Antibody Fv variants against MacB

The target is the macrolide export ATP-binding/permease MacB from Enterobacterales.

Target sequence: MINLHIREKKFRDKTILIDTSMEIMEGGFYIITGPSGVGKSSLLNIIGLLDGDFFGDYIFYGEKICSCDRNKMQELRRLYFGYVFQDSLINERQDLTRNTLCSVEYSKQKDKKKNVDQLLSMVGLHFKNGCSSVLSGGEKQRLALARALIKQPKILLADEPTASLDRENKKVIMNILNSFNNDGGTIIMVTHDFELITNNMEVITLNNC

Starting Fv, numbered sequentially along each chain: VH: QVQLQESGPGLVKPSETLSLTCTVSGFSVGDNAWHWVRQAPGKGLEWLGVINSGGLTNYNTPFTSRLTISVDTSKNQFSLKLSSVTAADTAVYYCARQSLGGLDHWGQGTLVTVSS VL: EIVLTQSPDFQSVTPKEKVTITCRASQSVVYDLHWYQQKPDQSPKLLIKHVSTLQSGIPSRFSGSGSGTDFTLTINSLEAEDAATYYCQQSLDYPRTFGQGTKLEIK

This is the structural model for those sequences.
């Protein structure tokens, strides 16, 4: 699916990744781990086509993706990728339906409305009414996951998706991620929580040079 | 070894409900997405719908009001109900397993005839 | 809805020839296109996933290429057992759709 070779990645004139290669297979579940500040989030953003500012090669299904081709990168992000961040980025002034649909292209939002209740039920929010500001941090993260999933991505990128959650909410988030993976979805997740890692996951450990 | 087998009545009267079951062996029905596809005699393949491991369904547009796909994890089965059938619903019905967007395992198919 | 149009609808071919079947999508499906073979009175069989990934047990004479809206299935040296109907299918969006099929017969 993805073949990535990073010869060099700089941040504020410091090299944070050097000679880093990886192959992401369809339906894989990948865990990126390592010390704080080693470049985990930078690597995740490169994989997710959110950051094209690196020296190297990005190959998607055998096609080299040039960071200069902004239309191609935007198309791939829209059609293939879903994103979950540690900060849920929920709009607290909008209801659950509006927050879920905001990731969907405007022309398709009416068609997706029928699936919102099913998806909110899957993430455990089907009994919640009103504005999103009444949700706990764990419930906001579940809503952010629904937002990522309603557009039907093939690849889900998760940056510390459980870091600020209690045990019960971690379990719910992980069950949803495993269901996405069981359905053939590809996951790349950054986490420091080693208890979440299972035998079906491939661990990629980054080290300081 | 994953195997799928369709079962149900081969004859259904017009206006009644077509009901089929797919029995899955060698794999847990709860750990995948499952599809129904049909083929009218002498015609091409027509996608009907899917149910994913979380119970989320998607149905082909002409069938959204008539089609129900459900899962029974205790029997390791998933099923199809198509209400208000007409002669146009006469077809071979296939169940299939999703694998990374493709359908890699299919049942043998069962002919359902809609006739009075 | 994404419409897939195959060409040709029917082709009569001689063994050992190269056969090309095309599939055109009404809008981009990027790489989410799959190919199936269906022999008479049999279930469809998955040949190729994601444009070019040959499935286990499928002979190497089968190959796929393309991206976006234009895709090709190639049988490099046709064997008699390849007489069948071939379908493309997209998995980019719902509803899933199939092409109308291409029937290959042996002369």
């Amino acid at each position: 699916m993805i073949n990535l070779h990073i010869r060099e990645k700089k941040f504020r004139d410091k090299t944070i990744l050097i000679d880093t290669s990886m192959e992401i297979m369809e339906g894989g579940f990948y865990i990126i781990t390592g010390p704080s500040g080693v470049g985990k989030s930078s690597l995740l953003n490169i994989i997710g086509l959110l950051d094209g500012d690196f020296f190297g090669d990005y190959i998607f299904y055998g096609e080299k993706i040039c960071s200069c081709d902004r239309n191609k990168m935007q198309e791939l992000r829209r059609l293939y990728f879903g994103y979950v961040f540690q900060d849920s980025l929920i709009n607290e002034r909008q209801d659950l339906t509006r927050n879920t649909l905001c990731s969907v292209e405007y022309s398709k939002q009416k068609d997706k409305k029928k699936n919102v209740d099913q998806l909110l039920s899957m993430v455990g929010l089907h009994f919640k009414n009103g504005c999103s500001s009444v949700l706990s941090g764990g419930e906001k993260q579940r809503l952010a996951l629904a937002r990522a999933l309603i557009k039907q991505p093939k690849i889900l990128l998760a940056d510390e998706p459980t870091a600020s959650l209690d045990r019960e909410n971690k379990k719910v988030i992980m069950n949803i991620l495993n269901s996405f993976n069981n359905d053939g979805g590809t996951i790349i997740m950054v986490t420091h929580d080693f208890e979440l890692i299972t035998n079906n996951m491939e661990v990629i450990t980054l080290n300081n040079c | 070894q994953v195997q799928l087998q369709e079962s149900g009545p081969g004859l259904v009267k017009p206006s009644e409900t077509l009901s089929l079951t797919c029995t899955v062996s060698g794999f847990s029905v709860g750990d995948n997405a499952w599809h129904w596809v049909r083929q009218a005699p002498g015609k091409g393949l027509e996608w009907l719908g899917v149910i994913n491991s979380g119970g989320l369904t998607n149905y082909n547009t002409p069938f959204t009001s008539r089609l129900t796909i459900s899962v029974d994890t205790s029997k390791n089965q998933f099923s199809l109900k198509l209400s208000s059938v007409t002669a146009a619903d006469t077809a071979v019905y296939y169940c299939a397993r999703q694998s990374l967007g493709g359908l890699d395992h299919w049942g043998q198919g069962t002919l359902v005839t809609v006739s009075s | 809805e994404i419409v897939l149009t195959q060409s040709p609808d029917f082709q009569s071919v001689t063994p050992k020839e190269k056969v090309t079947i095309t599939c055109r999508a009404s809008q981009s499906v990027v790489y989410d296109l799959h190919w199936y073979q269906q022999k008479p009175d049999q279930s469809p069989k998955l040949l190729i996933k994601h444009v070019s990934t040959l499935q286990s047990g499928i002979p190497s004479r089968f190959s796929g290429s393309g991206s976006g809206t234009d895709f090709t299935l190639t049988i490099n040296s046709l064997e008699a057992e390849d007489a069948a109907t071939y379908y493309c299918q997209q998995s980019l969006d719902y509803p899933r759709t199939f092409g109308q099929g291409t029937k290959l017969e042996i002369k």

Every structure and binding outcome here is a prediction from a modeled interface, not a measurement.

Applied to the starting Fv, heavy p.Leu56Ile is predicted to benefit binding. Leucine at this CDR-H2 position rests against target Gln118. Isoleucine keeps that contact and also reaches target Met122, so its branching probably suits this helical surface better. This becomes the working design.

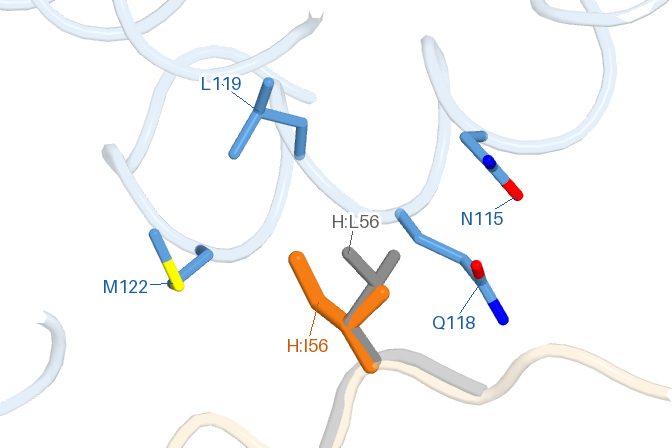
Heavy p.Leu56Ile, with the old side chain gray, the new one orange, and target Asn115, Gln118, Leu119 and Met122 blue. Each close-up shows one of several predicted models, with close polar atoms joined by dashes; the text counts only contacts that most of the models share.

The computed verdict on heavy p.Asn58Gln is reduced binding. Both amides hydrogen-bond from CDR-H2 to target Asn115, so the contacts do not explain the loss. The asparagine stays.

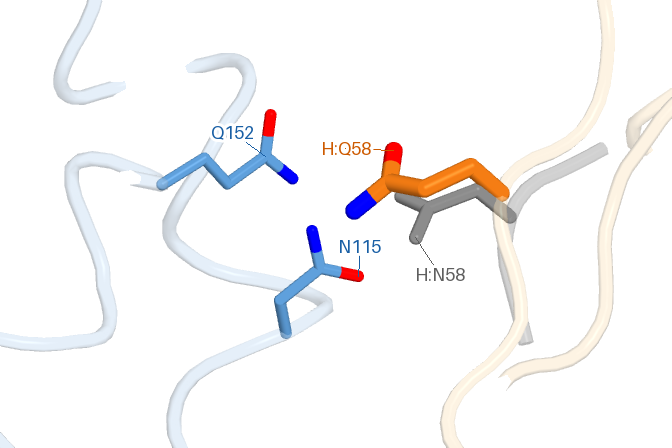
Heavy p.Asn58Gln beside target Asn115 and Gln152.

The predicted affinity conferred by heavy p.Asp31Pro with heavy p.Ser53Lys trails far behind that of the working design. Heavy Asp31 in CDR-H1 only grazes target Asn182, whereas heavy Ser53 in CDR-H2 hydrogen-bonds to target Ser179 and Asp183. The variant cannot be placed reliably. Losing the serine is a plausible cause, but the pair does not isolate it.

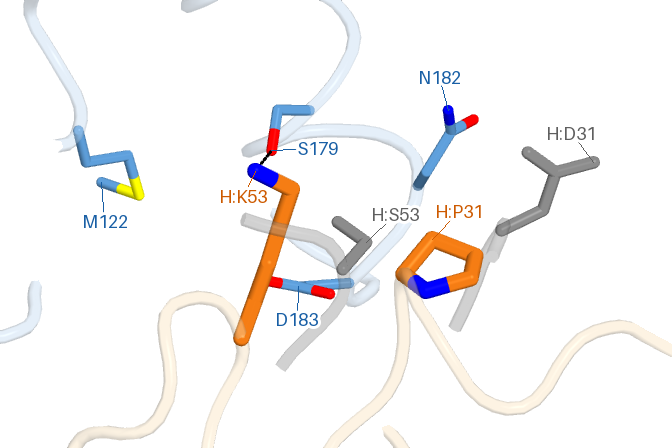
Heavy p.Ser53Lys and p.Asp31Pro with target Met122, Ser179, Asn182 and Asp183.

Given heavy p.Ala33Arg and light p.Tyr31Leu, the design is expected to fall far short of the working design. Heavy Ala33 in CDR-H1 brushes target Asp183. Light Tyr31 in CDR-L1 lies against target Phe60 and Tyr61 and hydrogen-bonds to target Glu63 and Tyr80. No dependable pose emerges, and either arginine's bulk or the missing ring could be responsible.

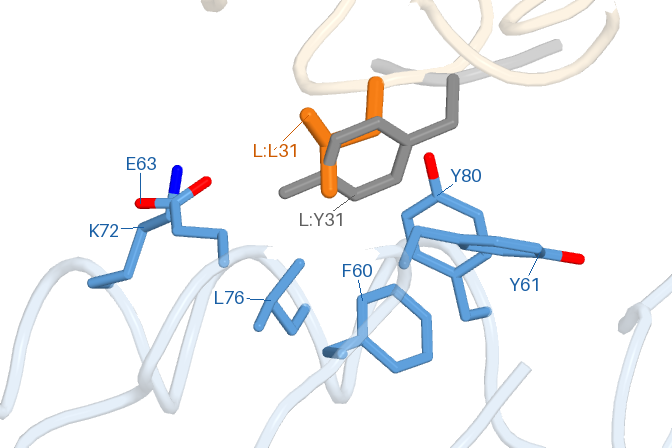
Light p.Tyr31Leu among target Phe60, Tyr61, Glu63 and Tyr80.

Heavy p.Asn52Tyr is predicted to be strongly detrimental to binding. The CDR-H2 asparagine sits against target Asp183 and hydrogen-bonds to it. With tyrosine the binding mode is uncertain, perhaps because so long a side chain cannot fit beside that aspartate.

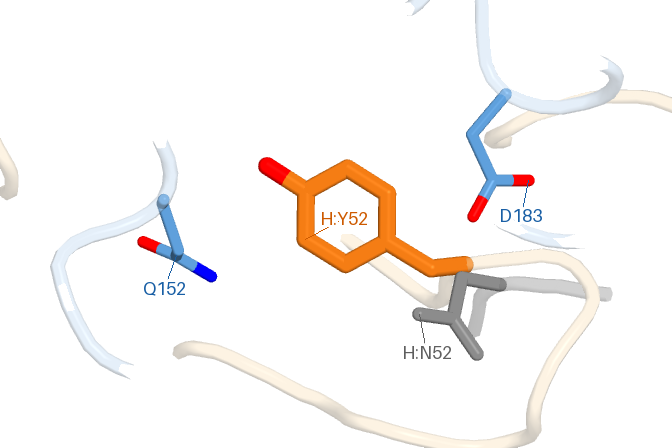
Heavy p.Asn52Tyr near target Gln152 and Asp183.

For heavy p.Asn52His with light p.Leu92Ile, the modeled verdict is improved binding. Histidine, smaller than tyrosine, preserves the packing and hydrogen bond with target Asp183. In CDR-L3, light Leu92 only skims the surface, while isoleucine settles on target Leu79 and Tyr80, good partners for a nonpolar side chain. Elsewhere, light Ser28 and Val30 gain contact with target Glu75, and heavy Ser53 loses hydrogen bonds. Neither mutation can be credited alone, and both enter the working design.

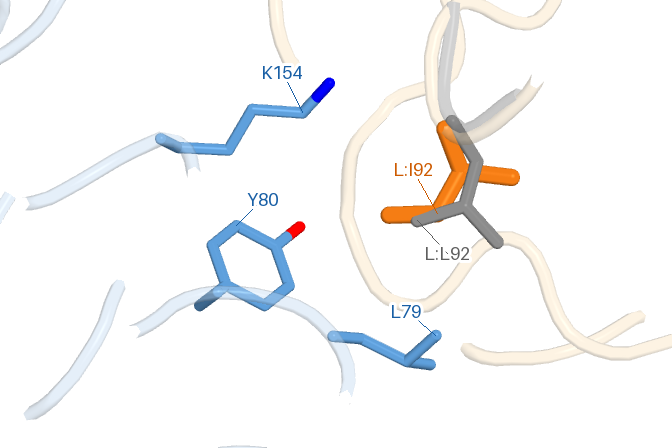
Light p.Leu92Ile with target Leu79, Tyr80 and Lys154.

The computed affinity conferred by light p.Asp32Glu exceeds that of the working design. The CDR-L1 aspartate forms a salt bridge with target Lys154 and both packs against and hydrogen-bonds to target Tyr80. Glutamate gives up the salt bridge and a backbone hydrogen bond, but keeps the side-chain hold on the tyrosine and lies against the lysine. Heavy Ile56 also gains target Leu119. The extra methylene may improve the fit, and the mutation is carried forward.

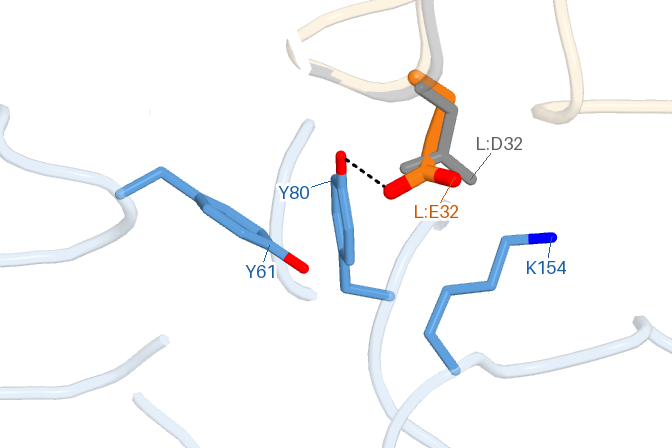
Light p.Asp32Glu with target Tyr61, Tyr80 and Lys154.

With heavy p.Ser53Asp, the design is expected to bind far less well than the working design. The serine's backbone hydrogen-bonds to target Asp183, and the variant has no trustworthy pose. A larger side chain may crowd this site, with repulsion between the carboxylates adding to the cost.

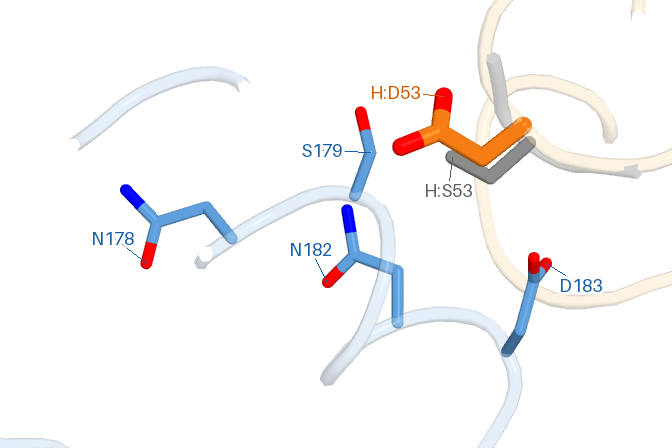
Heavy p.Ser53Asp, laid onto the earlier design's pose, near target Asn178, Ser179, Asn182 and Asp183.

Applied together, light p.Tyr31Phe and light p.Asp93Gly are predicted to harm binding severely. Phenylalanine lacks the hydroxyl that bonds to target Glu63. Glycine removes the CDR-L3 carboxylate that pairs with target Lys108 and Lys112, and may loosen the loop. The resulting complex is too uncertain to read, and the two effects cannot be separated.

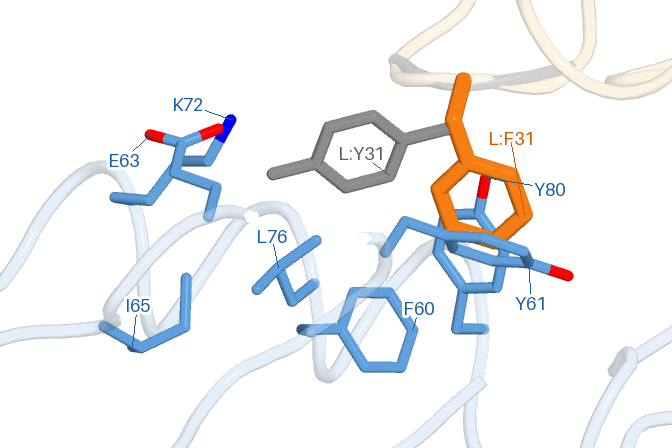
Light p.Tyr31Phe, laid onto the earlier design's pose, with target Phe60, Tyr61, Glu63 and Tyr80.

The predicted verdict on heavy p.His52Asn with heavy p.Gly54Leu is stronger binding. Heavy Gly54 hardly meets the target, but leucine reaches target Ile176 and Ser179, and its backbone hydrogen-bonds to target Gln118. The restored asparagine touches target Asp183 without histidine's hydrogen bond, while heavy Ser53 regains its bonds to target Ser179 and Asp183. Heavy Ile56 trades target Gln118 and Met122 for Asn115, and heavy Thr57 loses its bond to target Gln118. Added nonpolar burial is a plausible reason for the gain, though neither mutation is tested alone. Both are kept.

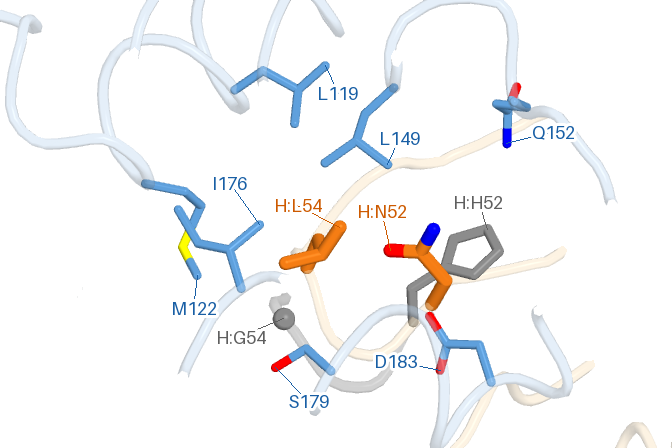
Heavy p.Gly54Leu and p.His52Asn with target Leu119, Met122, Ile176, Ser179 and Asp183.

The modeled affinity conferred by heavy p.Leu100Gln with light p.Tyr31Ile roughly equals that of the working design. In CDR-H3, glutamine keeps target Glu26 but loses Gly184. Light Ile31 keeps target Tyr61 but loses Phe60 and Glu63. New contacts, including heavy Leu54 with target Leu149 and heavy Asn58 with target Lys112, may offset these and other losses. Light Tyr31 thus appears replaceable in this setting, but the pair is not adopted.

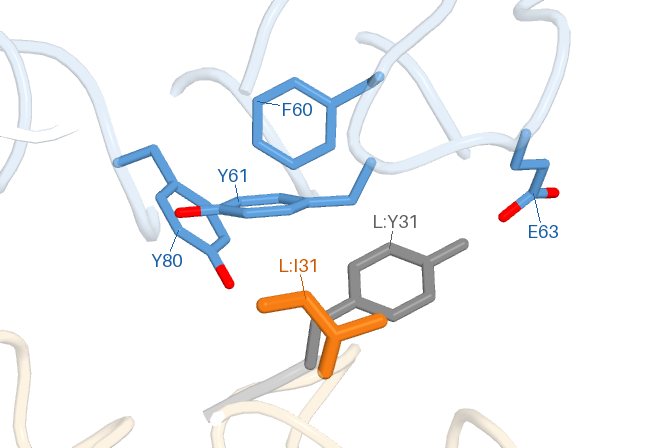
Light p.Tyr31Ile among target Phe60, Tyr61, Glu63 and Tyr80.

Given heavy p.Leu100Ile, the design is expected to bind about as well as the working design. Both isomers lie against target Glu26 and Gly184, and isoleucine adds target Gly27. That extra loop contact seems to be worth little, and leucine stays.

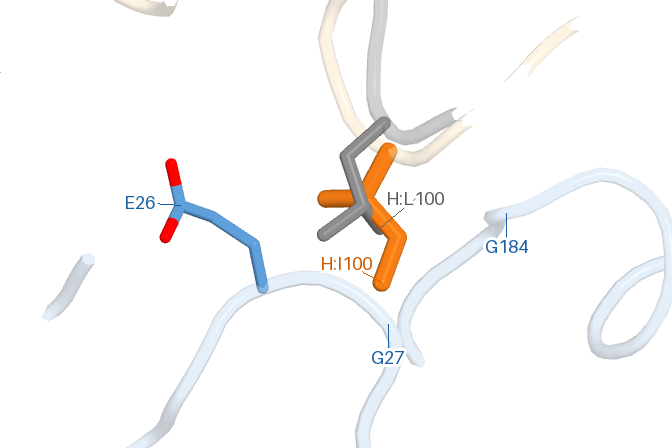
Heavy p.Leu100Ile with target Glu26, Gly27 and Gly184.

Heavy p.Gly55Ser is predicted to be about neutral for binding. Serine rests on target Gln118, which the CDR-H2 glycine only brushes. There appears to be room for a small side chain but little reward, so the working design is unchanged.

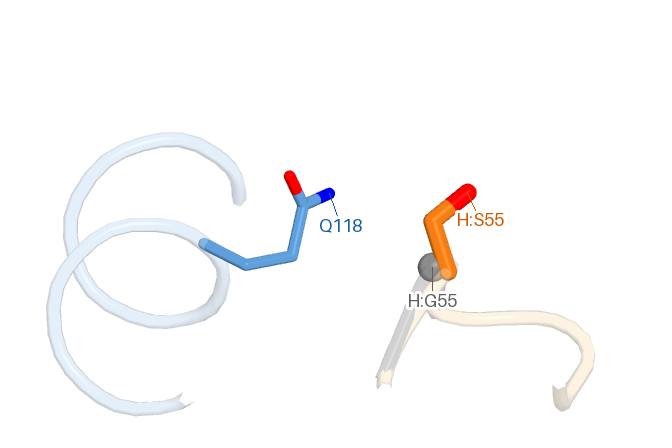
Heavy p.Gly55Ser beside target Gln118.

The computed verdict on heavy p.Ser53Arg is greatly reduced binding. In place of serine's hydrogen-bond network, arginine makes a salt bridge with target Asp183 and a hydrogen bond to target Ser179. However, the pose shifts: heavy Ala33 and Asn52 lose their contacts with target Asp183, and heavy Leu54 leaves target Ile176. Taken with the lysine and aspartate designs, this suggests that size matters more here than charge.

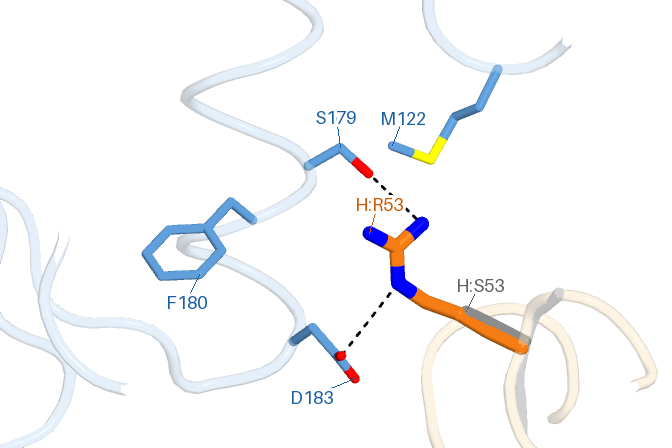
Heavy p.Ser53Arg, with the old binder laid onto the new pose, near target Met122, Ser179, Phe180 and Asp183.

The predicted affinity with heavy p.Ile56Ser lies far below that of the working design. Isoleucine lies against target Asn115 and Leu119, whereas serine holds no lasting contact and the Fv adopts a different pose. Nonpolar bulk here probably helps seat CDR-H2 on the helix.

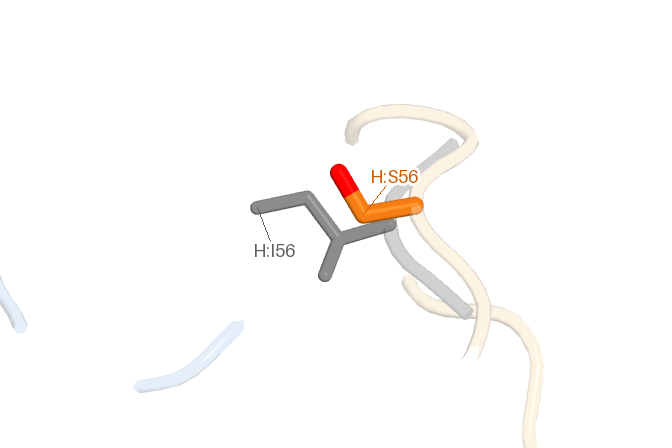
Heavy p.Ile56Ser, with the old binder laid onto the new pose.

Given heavy p.Ala33Lys and light p.Ser28Pro, the design is expected to fall short of the working design. Light position 28 only grazes target Glu75 either way. Lysine leans on target Asp183 but lacks alanine's backbone hydrogen bond to it. Heavy Asp31 and Asn32 gain bonds to target Asn182, while heavy Leu54 loses target Gln118 and Ile176 and heavy Thr57 loses target Asn115. The lysine may unseat CDR-H2, though an effect of the proline cannot be excluded. Neither is kept.

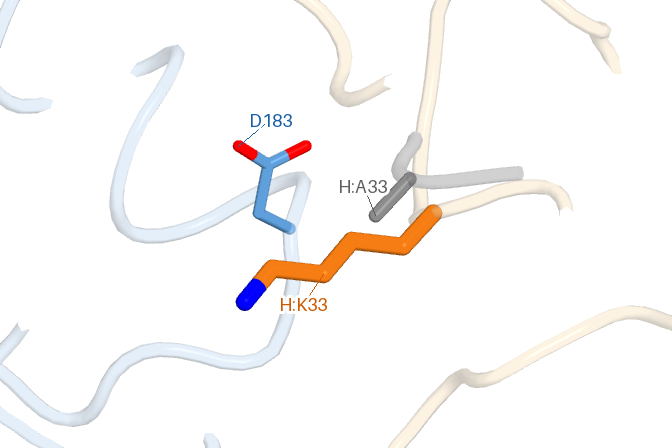
Heavy p.Ala33Lys beside target Asp183.

The best design carries heavy p.Gly54Leu and p.Leu56Ile with light p.Asp32Glu and p.Leu92Ile. Its interface is modeled with confidence, and it is predicted to bind far better than the start.

Final sequence: VH: QVQLQESGPGLVKPSETLSLTCTVSGFSVGDNAWHWVRQAPGKGLEWLGVINSLGITNYNTPFTSRLTISVDTSKNQFSLKLSSVTAADTAVYYCARQSLGGLDHWGQGTLVTVSS VL: EIVLTQSPDFQSVTPKEKVTITCRASQSVVYELHWYQQKPDQSPKLLIKHVSTLQSGIPSRFSGSGSGTDFTLTINSLEAEDAATYYCQQSIDYPRTFGQGTKLEIK

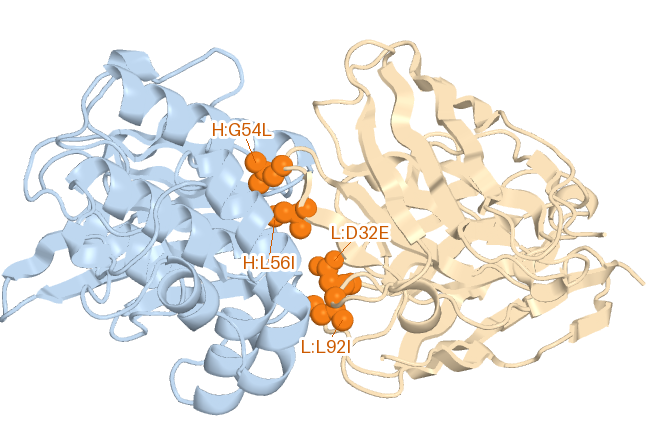
The final complex, with the target pale blue, the binder pale orange and side chains that differ from the start as orange spheres.

The predictions favor a heavy chain that meets target Ser179 and Asp183 with compact hydrogen-bonding residues and covers the nearby helices with aliphatic ones. That means heavy Ala33 and Ser53, asparagine or histidine at heavy 52, heavy Leu54 against target Ile176, and heavy Ile56 against target Asn115 and Leu119. On the light chain, they favor Glu32 and Ile92 around target Leu79, Tyr80 and Lys154. Light Asp93 is worth keeping opposite target Lys108, although its role is not isolated. Heavy positions 55 and 100 accept modest changes without predicted gain. The models argue against larger or charged residues at heavy 53, tyrosine at heavy 52, serine at heavy 56 and glutamine at heavy 58, and, on paired evidence only, against long basic side chains at heavy 33.